Engineer: The target is RecX from Pseudomonadota, a regulator of the recombination protein RecA, though this may be just one domain: MSQAPSLRARALRYLARREHTRAELENKLSGQTEDESELAAVLDDLARSGFLSDQRALENMINAHRGKRGAARIVHNLRNKGVGEELITAALPGLKAGETDAARNVWQRKFGALPHNASERARQMRFLQNRGFDFETIRIVLRDAEAKR

The starting binder is a nanobody, numbered sequentially rather than by an antibody scheme: QVQLQESGGGLVQAGGSLRLSCAASGGDTNFFSMAWFRQAPGKAREFAAGILVKEGVTDYEDSVKGRFTISRDNAKNTMYLQMNSLKPEDTAVYYCAATLDPDKHVLRYESNFDYWGKGTQVTVSS

Predicted starting complex, target first:
């Protein structure tokens, strides 16, 4: 039986495929070692070497969801991946700047037509809410679509 | 200026094997990352295999994992792609790519690579 790759090699394999947060790697690797001090030392070394960066992982997650999700959903995902609040706060202005355009594009792709009754309006609004767009953004999208008619 | 030269492509029967080579010359060849990308007719160029040169860590696209093996001969400044159990779907132009930038460690990102070869044709007949 060939020897399994080292903890460092396993971490690098993840990082070679995409950026990761420290918390993501901790979760993926914690079951592969009984020595938590070894895992911490590996991750510390990878951070010092530049392979591991919560900031780059945050930027990648934002770019992957831009135009598809509202700021609330993106922030939720960042928190779940262990990104610190300081980094999230710094990213908020950029997230909010594009939110209305993203919501409009999502609405046009999914529905493309104004609701015929109150029940459909509620359904359209809930769909956008589930995508992470806030109520004011959703109102602007529907208002703008009504005015265009 | 750094130049990458692929060789070893050709026509092979399904189930056969080929070994591609990527020789580097003409400047600083101490790359941090190297990869093979491929472009099938009418499709976008896609990642096939990559390596973090100093660490020896590899990554493979799912459809080639277990069949393709990337390696490097440091003495010859040459990267290899051993392709076994070839399928007609593997027919493509294969490109060697490299970067000197240690921060561009994600192997699947085509934009991370600054140097590219001209490509070598691999054709797998049924």
């Amino acid at each position: 039986m060939s020897q399994a790759p080292s903890l460092r090699a396993r971490a690098l394999r993840y990082l070679a495929r995409r950026e990761h947060t420290r918390a993501e790697l901790e979760n993926k690797l914690s079951g592969q070692t009984e020595d938590e001090s070894e895992l911490a030392a590996v991750l510390d070394d990878l951070a010092r070497s530049g392979f591991l960066s919560d900031q780059r992982a945050l930027e990648n997650m934002i770019n992957a969801h831009r135009g598809k999700r509202g700021a609330a959903r993106i922030v939720h995902n960042l928190r779940n991946k262990g990104v610190g609040e300081e980094l999230i706060t710094a990213a908020l202005p950029g997230l909010k700047a594009g939110e209305t355009d993203a919501a409009r594009n999502v609405w046009q792709r999914k529905f493309g037509a104004l609701p015929h009754n109150a029940s459909e309006r509620a359904r359209q609004m809930r769909f956008l809410q589930n995508r992470g767009f806030d109520f004011e953004t959703i109102r602007i999208v529907l208002r703008d679509a009504e005015a265009k008619r | 200026q750094v130049q990458l030269q692929e060789s070893g492509g050709g026509l092979v029967q399904a189930g056969g094997s080929l070994r591609l080579s990527c020789a580097a010359s003409g400047g600083d060849t101490n790359f941090f990352s190297m990869a093979w990308f491929r472009q099938a007719p009418g499709k976008a160029r896609e990642f096939a295999a990559g390596i973090l040169v100093k660490e020896g860590v590899t990554d493979y696209e799912d459809s080639v994992k277990g069949r393709f093996t990337i390696s490097r001969d440091n003495a010859k400044n040459t990267m290899y792609l051993q392709m076994n159990s070839l399928k007609p779907e593997d027919t493509a132009v294969y490109y060697c790519a490299a970067t000197l930038d240690p921060d561009k460690h994600v192997l699947r990102y085509e934009s991370n690579f600054d140097y590219w070869g001209k490509g070598t044709q691999v054709t797998v007949s049924s």

Where does it sit?

Analyst: On a largely helical, arginine-rich patch of the target, spanning R8 to E19 along with S49 to F51, R56 and N60. Every structure and binding effect here is computed, not measured in an experiment.

Engineer: How does the first step, L107N with R108K in the binder's CDR3, fare?

Analyst: It is predicted to bind far worse, with no reliable placement on the target. L107 lies against target A16, their backbones hydrogen-bonded, and R108 rests on target R17 despite their like charges. Polar asparagine may suit A16 poorly, but either substitution could be responsible.

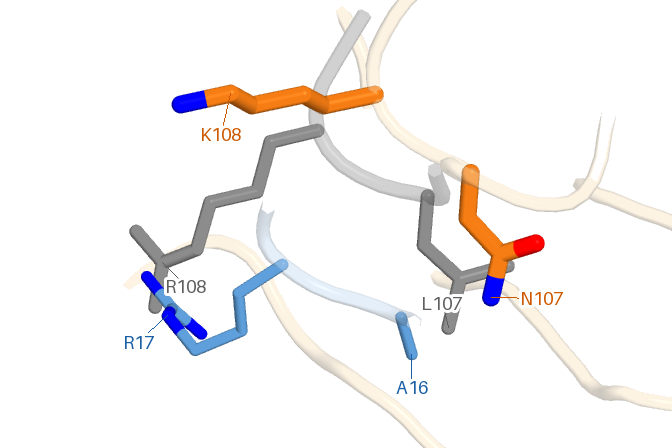
L107N and R108K near target A16 and R17, with old side chains gray, new ones orange and target residues blue. The close-ups each come from a single predicted structure, whose polar contacts are dashed; the text follows the consensus of the predictions, so the two can differ.

Engineer: What about H105I and V106S, also in CDR3?

Analyst: Predicted binding is about unchanged, so the start remains the current lead. Isoleucine keeps histidine's packing on target L15 and F51 but loses its hydrogen bonds to E19 and the F51 backbone. Serine touches R18 but not E19. A new backbone hydrogen bond between binder D103 and target R56 may compensate.

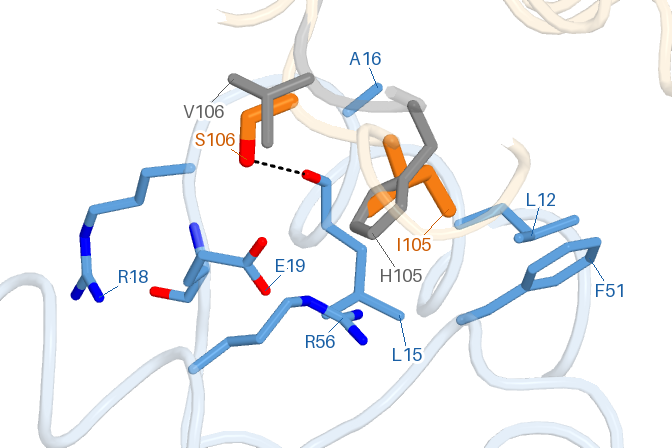
H105I and V106S beside target L15, R18, E19 and F51.

Engineer: And V106T, L107F and Y109W together?

Analyst: That is computed to be unfavorable. The original residues meet target R18, E19, A16 and, through a hydrogen bond from Y109, N60. Two larger rings might crowd this stretch, but the variant has no dependable bound structure to check.

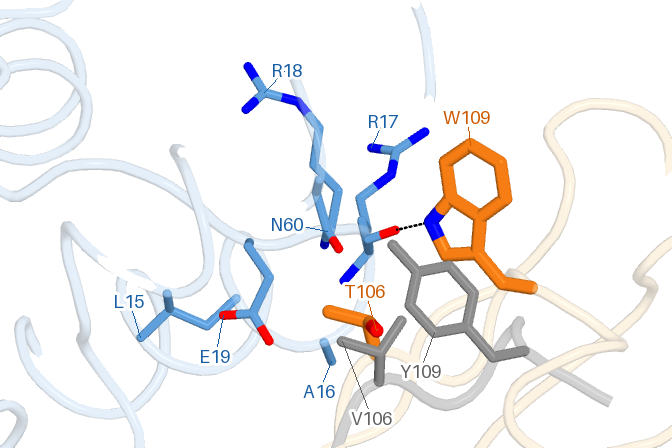
V106T and Y109W with target R18, E19 and N60.

Engineer: What does D103T do in CDR3?

Analyst: It is predicted to bind better and becomes the current lead. Aspartate has no stable target contact, while threonine grazes E19, G50 and R56. Binder H105 also gains hydrogen bonds to target R56 and the L15 backbone. Removing a negative charge near E19 may help the loop settle.

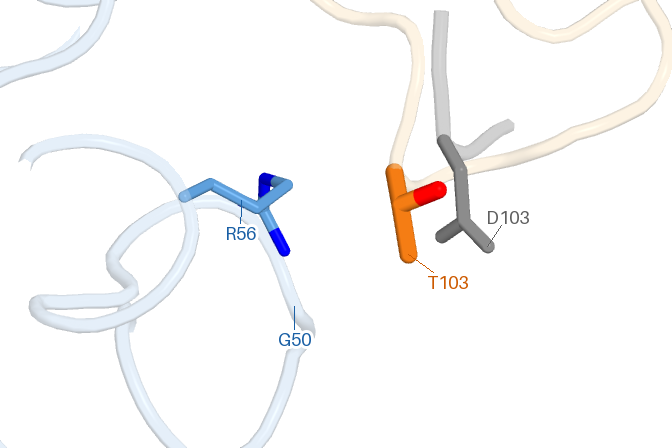
D103T next to target G50 and R56.

Engineer: How about L52P, V57N and D59N in CDR2?

Analyst: The combination is computed to be strongly unfavorable, and the complex becomes uncertain. In the current lead, L52 brushes target L12, A16 and F51, V57 covers L12 and R13, and D59 forms a salt bridge with R17. Lost charge, lost nonpolar surface or a backbone constrained by proline could each contribute.

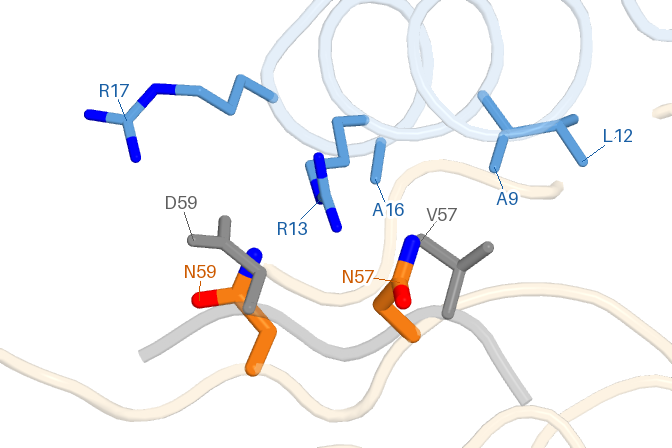
V57N and D59N facing target L12, R13 and R17.

Engineer: What follows from H105A, L107I and R108L?

Analyst: The design is predicted to bind worse. I107 preserves the contacts with target A16, and L108 rests on R17 without charge repulsion. A105, however, keeps only packing on F51, losing L15 and all of histidine's hydrogen bonds. That is the likeliest cause, though it isn't isolated.

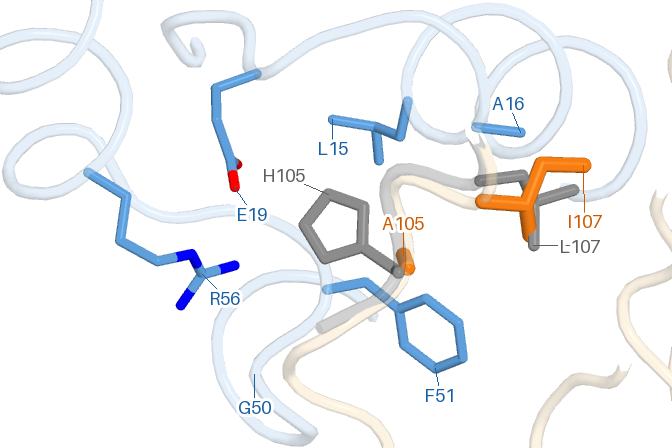
H105A and L107I among target L15, A16, E19, F51 and R56.

Engineer: And F32L in CDR1, with L52R and E55Q in CDR2?

Analyst: Binding is predicted to be much worse, with no trustworthy arrangement of the pair. F32 lies against target F51, and E55 pairs with R8 while touching L12. Neutralizing that acid and adding arginine beside nonpolar L12, A16 and F51 both seem ill suited to this surface.

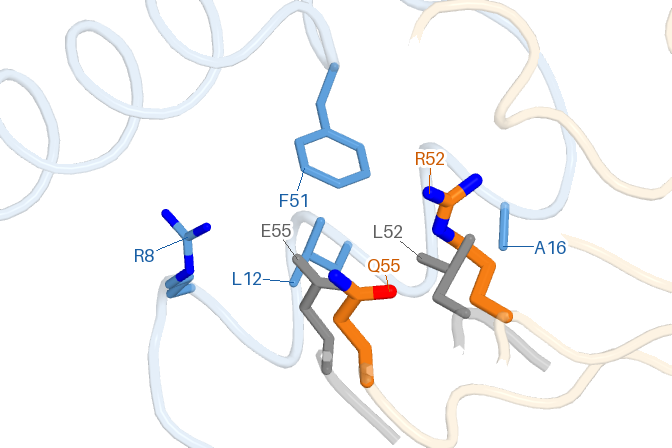
L52R and E55Q near target R8, L12, A16 and F51.

Engineer: What happens with E55D and Y109R?

Analyst: The pair is computed to be favorable, and both carry forward. The shorter aspartate retains the salt bridge to target R8 and the contact with L12. R109 hydrogen-bonds to target N60, which tyrosine only skims in the preceding lead. That bond may explain the gain, but the substitutions aren't separated.

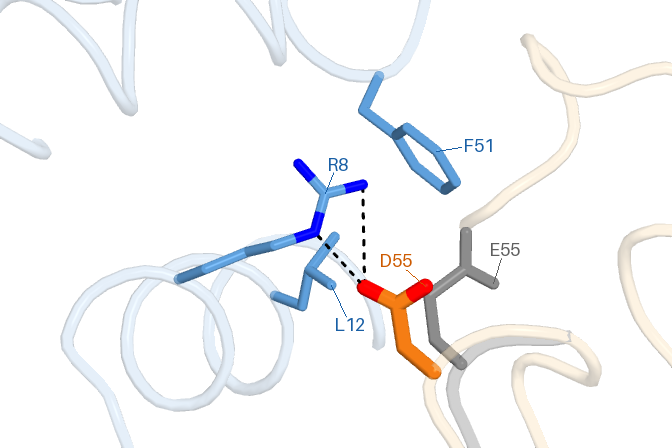
E55D beside target R8 and L12.

Engineer: And V57S alone?

Analyst: It is predicted to bind far worse. Valine sits against target A9, L12 and R13, whereas the smaller, polar serine only grazes A9 and L12. It probably leaves that helix face poorly covered.

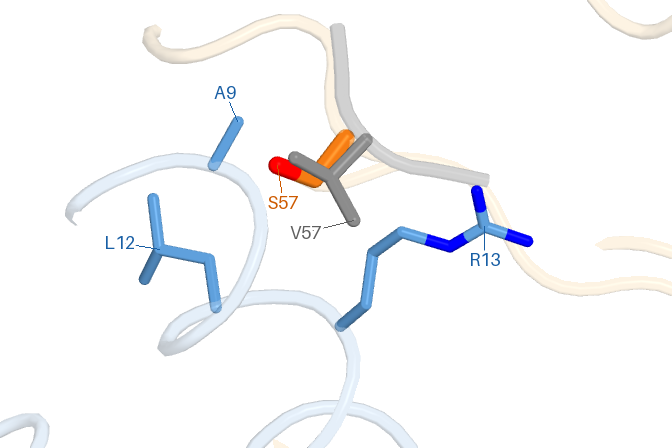
V57S opposite target A9, L12 and R13.

Engineer: What about T103R?

Analyst: It is computed to be roughly neutral and isn't kept. Threonine contacts target G50 and R56, arginine only R56. The position seems to tolerate quite different side chains, even a positive one.

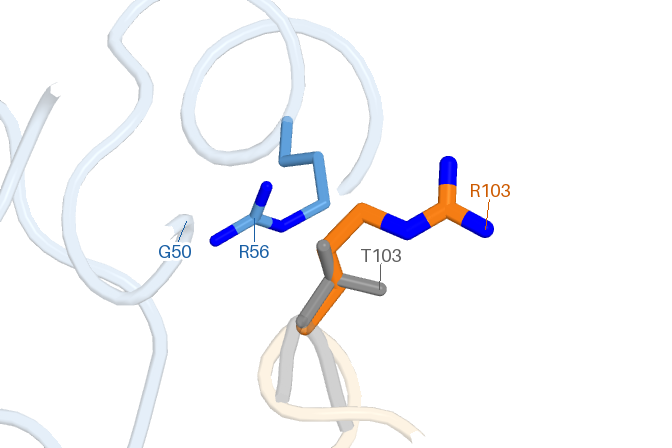
T103R alongside target G50 and R56.

Engineer: Suppose D28N in CDR1 comes with K54E and V57S in CDR2.

Analyst: Predicted binding stays about level, and the current lead stands. Residue 28 has no lasting target contact either way, and S57 touches the helix only lightly. Unlike the unengaged lysine, E54 lies on target L12 and takes over the R8 salt bridge from binder D55. Binder L52 gains packing on A16, and R108's like-charge approach to R17 disappears. These shifts plausibly offset the missing valine.

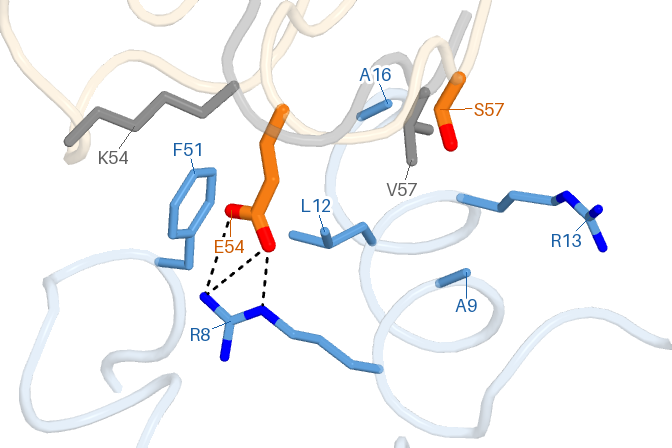
K54E and V57S with target R8, A9, L12 and R13.

Engineer: How do V106F, R108Y and R109D fare?

Analyst: They are computed to be highly unfavorable, leaving no credible bound model. In the current lead, these positions face target R18, R17 and N60. Aromatic bulk may not fit, and aspartate may be too short to replace arginine's hydrogen bond.

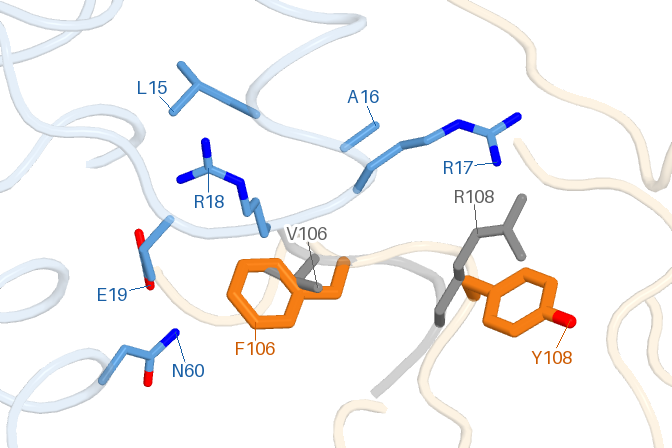
V106F and R108Y near target R17, R18 and E19.

Engineer: And F32I with K54E and V57S?

Analyst: This design is predicted to bind better and becomes the current lead. I32 meets target F51, where phenylalanine no longer holds a steady contact. E54 again takes over the R8 salt bridge and covers L12, while S57 remains peripheral. Binder L52, D55 and P102 gain packing on target A16, A9 and S49, respectively, and R108 again avoids R17. F32I probably helps, although the comparable earlier step also differs by D28N.

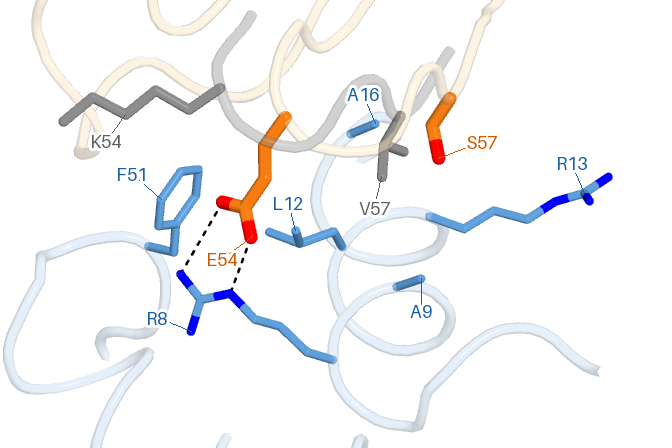
K54E and V57S against target R8, L12, R13 and A16.

Engineer: What does V106L do by itself?

Analyst: It is predicted to bind much worse. Valine touches target R18 and E19, leucine only R18, and binder H105 also loses its packing on E19. The longer side chain may displace the loop, though these modest changes don't fully explain so large a drop.

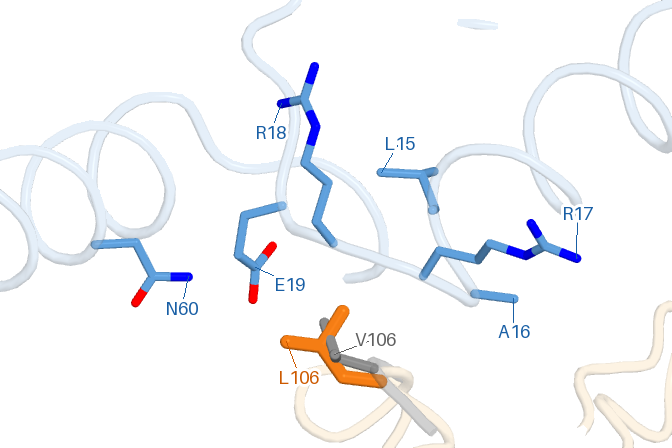
V106L next to target R18 and E19.

Engineer: What about E54Q, P102R and T103S?

Analyst: The set is computed to be unfavorable. Glutamine gives up the salt bridge and only skims target R8, L12 and F51, while binder D55 loses A9. R102 keeps proline's contacts with S49 and F51, and S103 loses G50 but gains a backbone hydrogen bond with R56. The lost charge is a plausible cause, as is losing proline's rigidity.

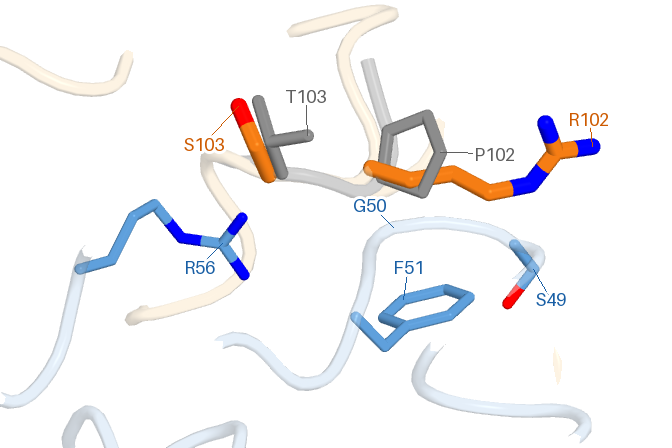
P102R and T103S by target S49, G50, F51 and R56.

Engineer: Which design is best overall?

Analyst: The one carrying F32I, K54E, E55D, V57S, D103T and Y109R. It has a confidently modelled interface and is predicted to bind far better than the start: QVQLQESGGGLVQAGGSLRLSCAASGGDTNFISMAWFRQAPGKAREFAAGILVEDGSTDYEDSVKGRFTISRDNAKNTMYLQMNSLKPEDTAVYYCAATLDPTKHVLRRESNFDYWGKGTQVTVSS

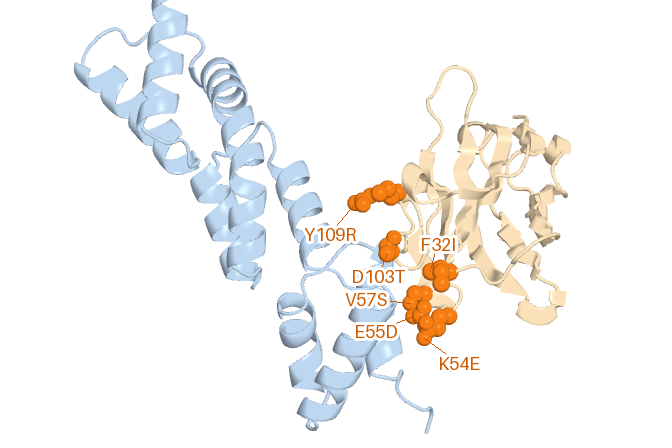
The final complex, with the target pale blue, the binder pale orange and side chains that differ from the start as orange spheres.

Engineer: So what does this target want from a binder?

Analyst: The predictions favor acids facing its arginines, with binder E54 at R8 and D59 at R17, and nonpolar residues on its exposed hydrophobic surface, with L52 on L12 and A16, and I32 and P102 on F51.

In CDR3, they favor threonine over aspartate at 103 and a compact valine at 106. H105 both packs and hydrogen-bonds across target L15, E19, F51 and R56, L107 pairs its backbone with A16, and R109 reaches N60.

They argue against extra bulk at 106 and against serine at 57 without compensating changes nearby. Less certainly, because the substitutions come in groups, they discourage neutralizing the CDR2 acids or shrinking H105 to alanine.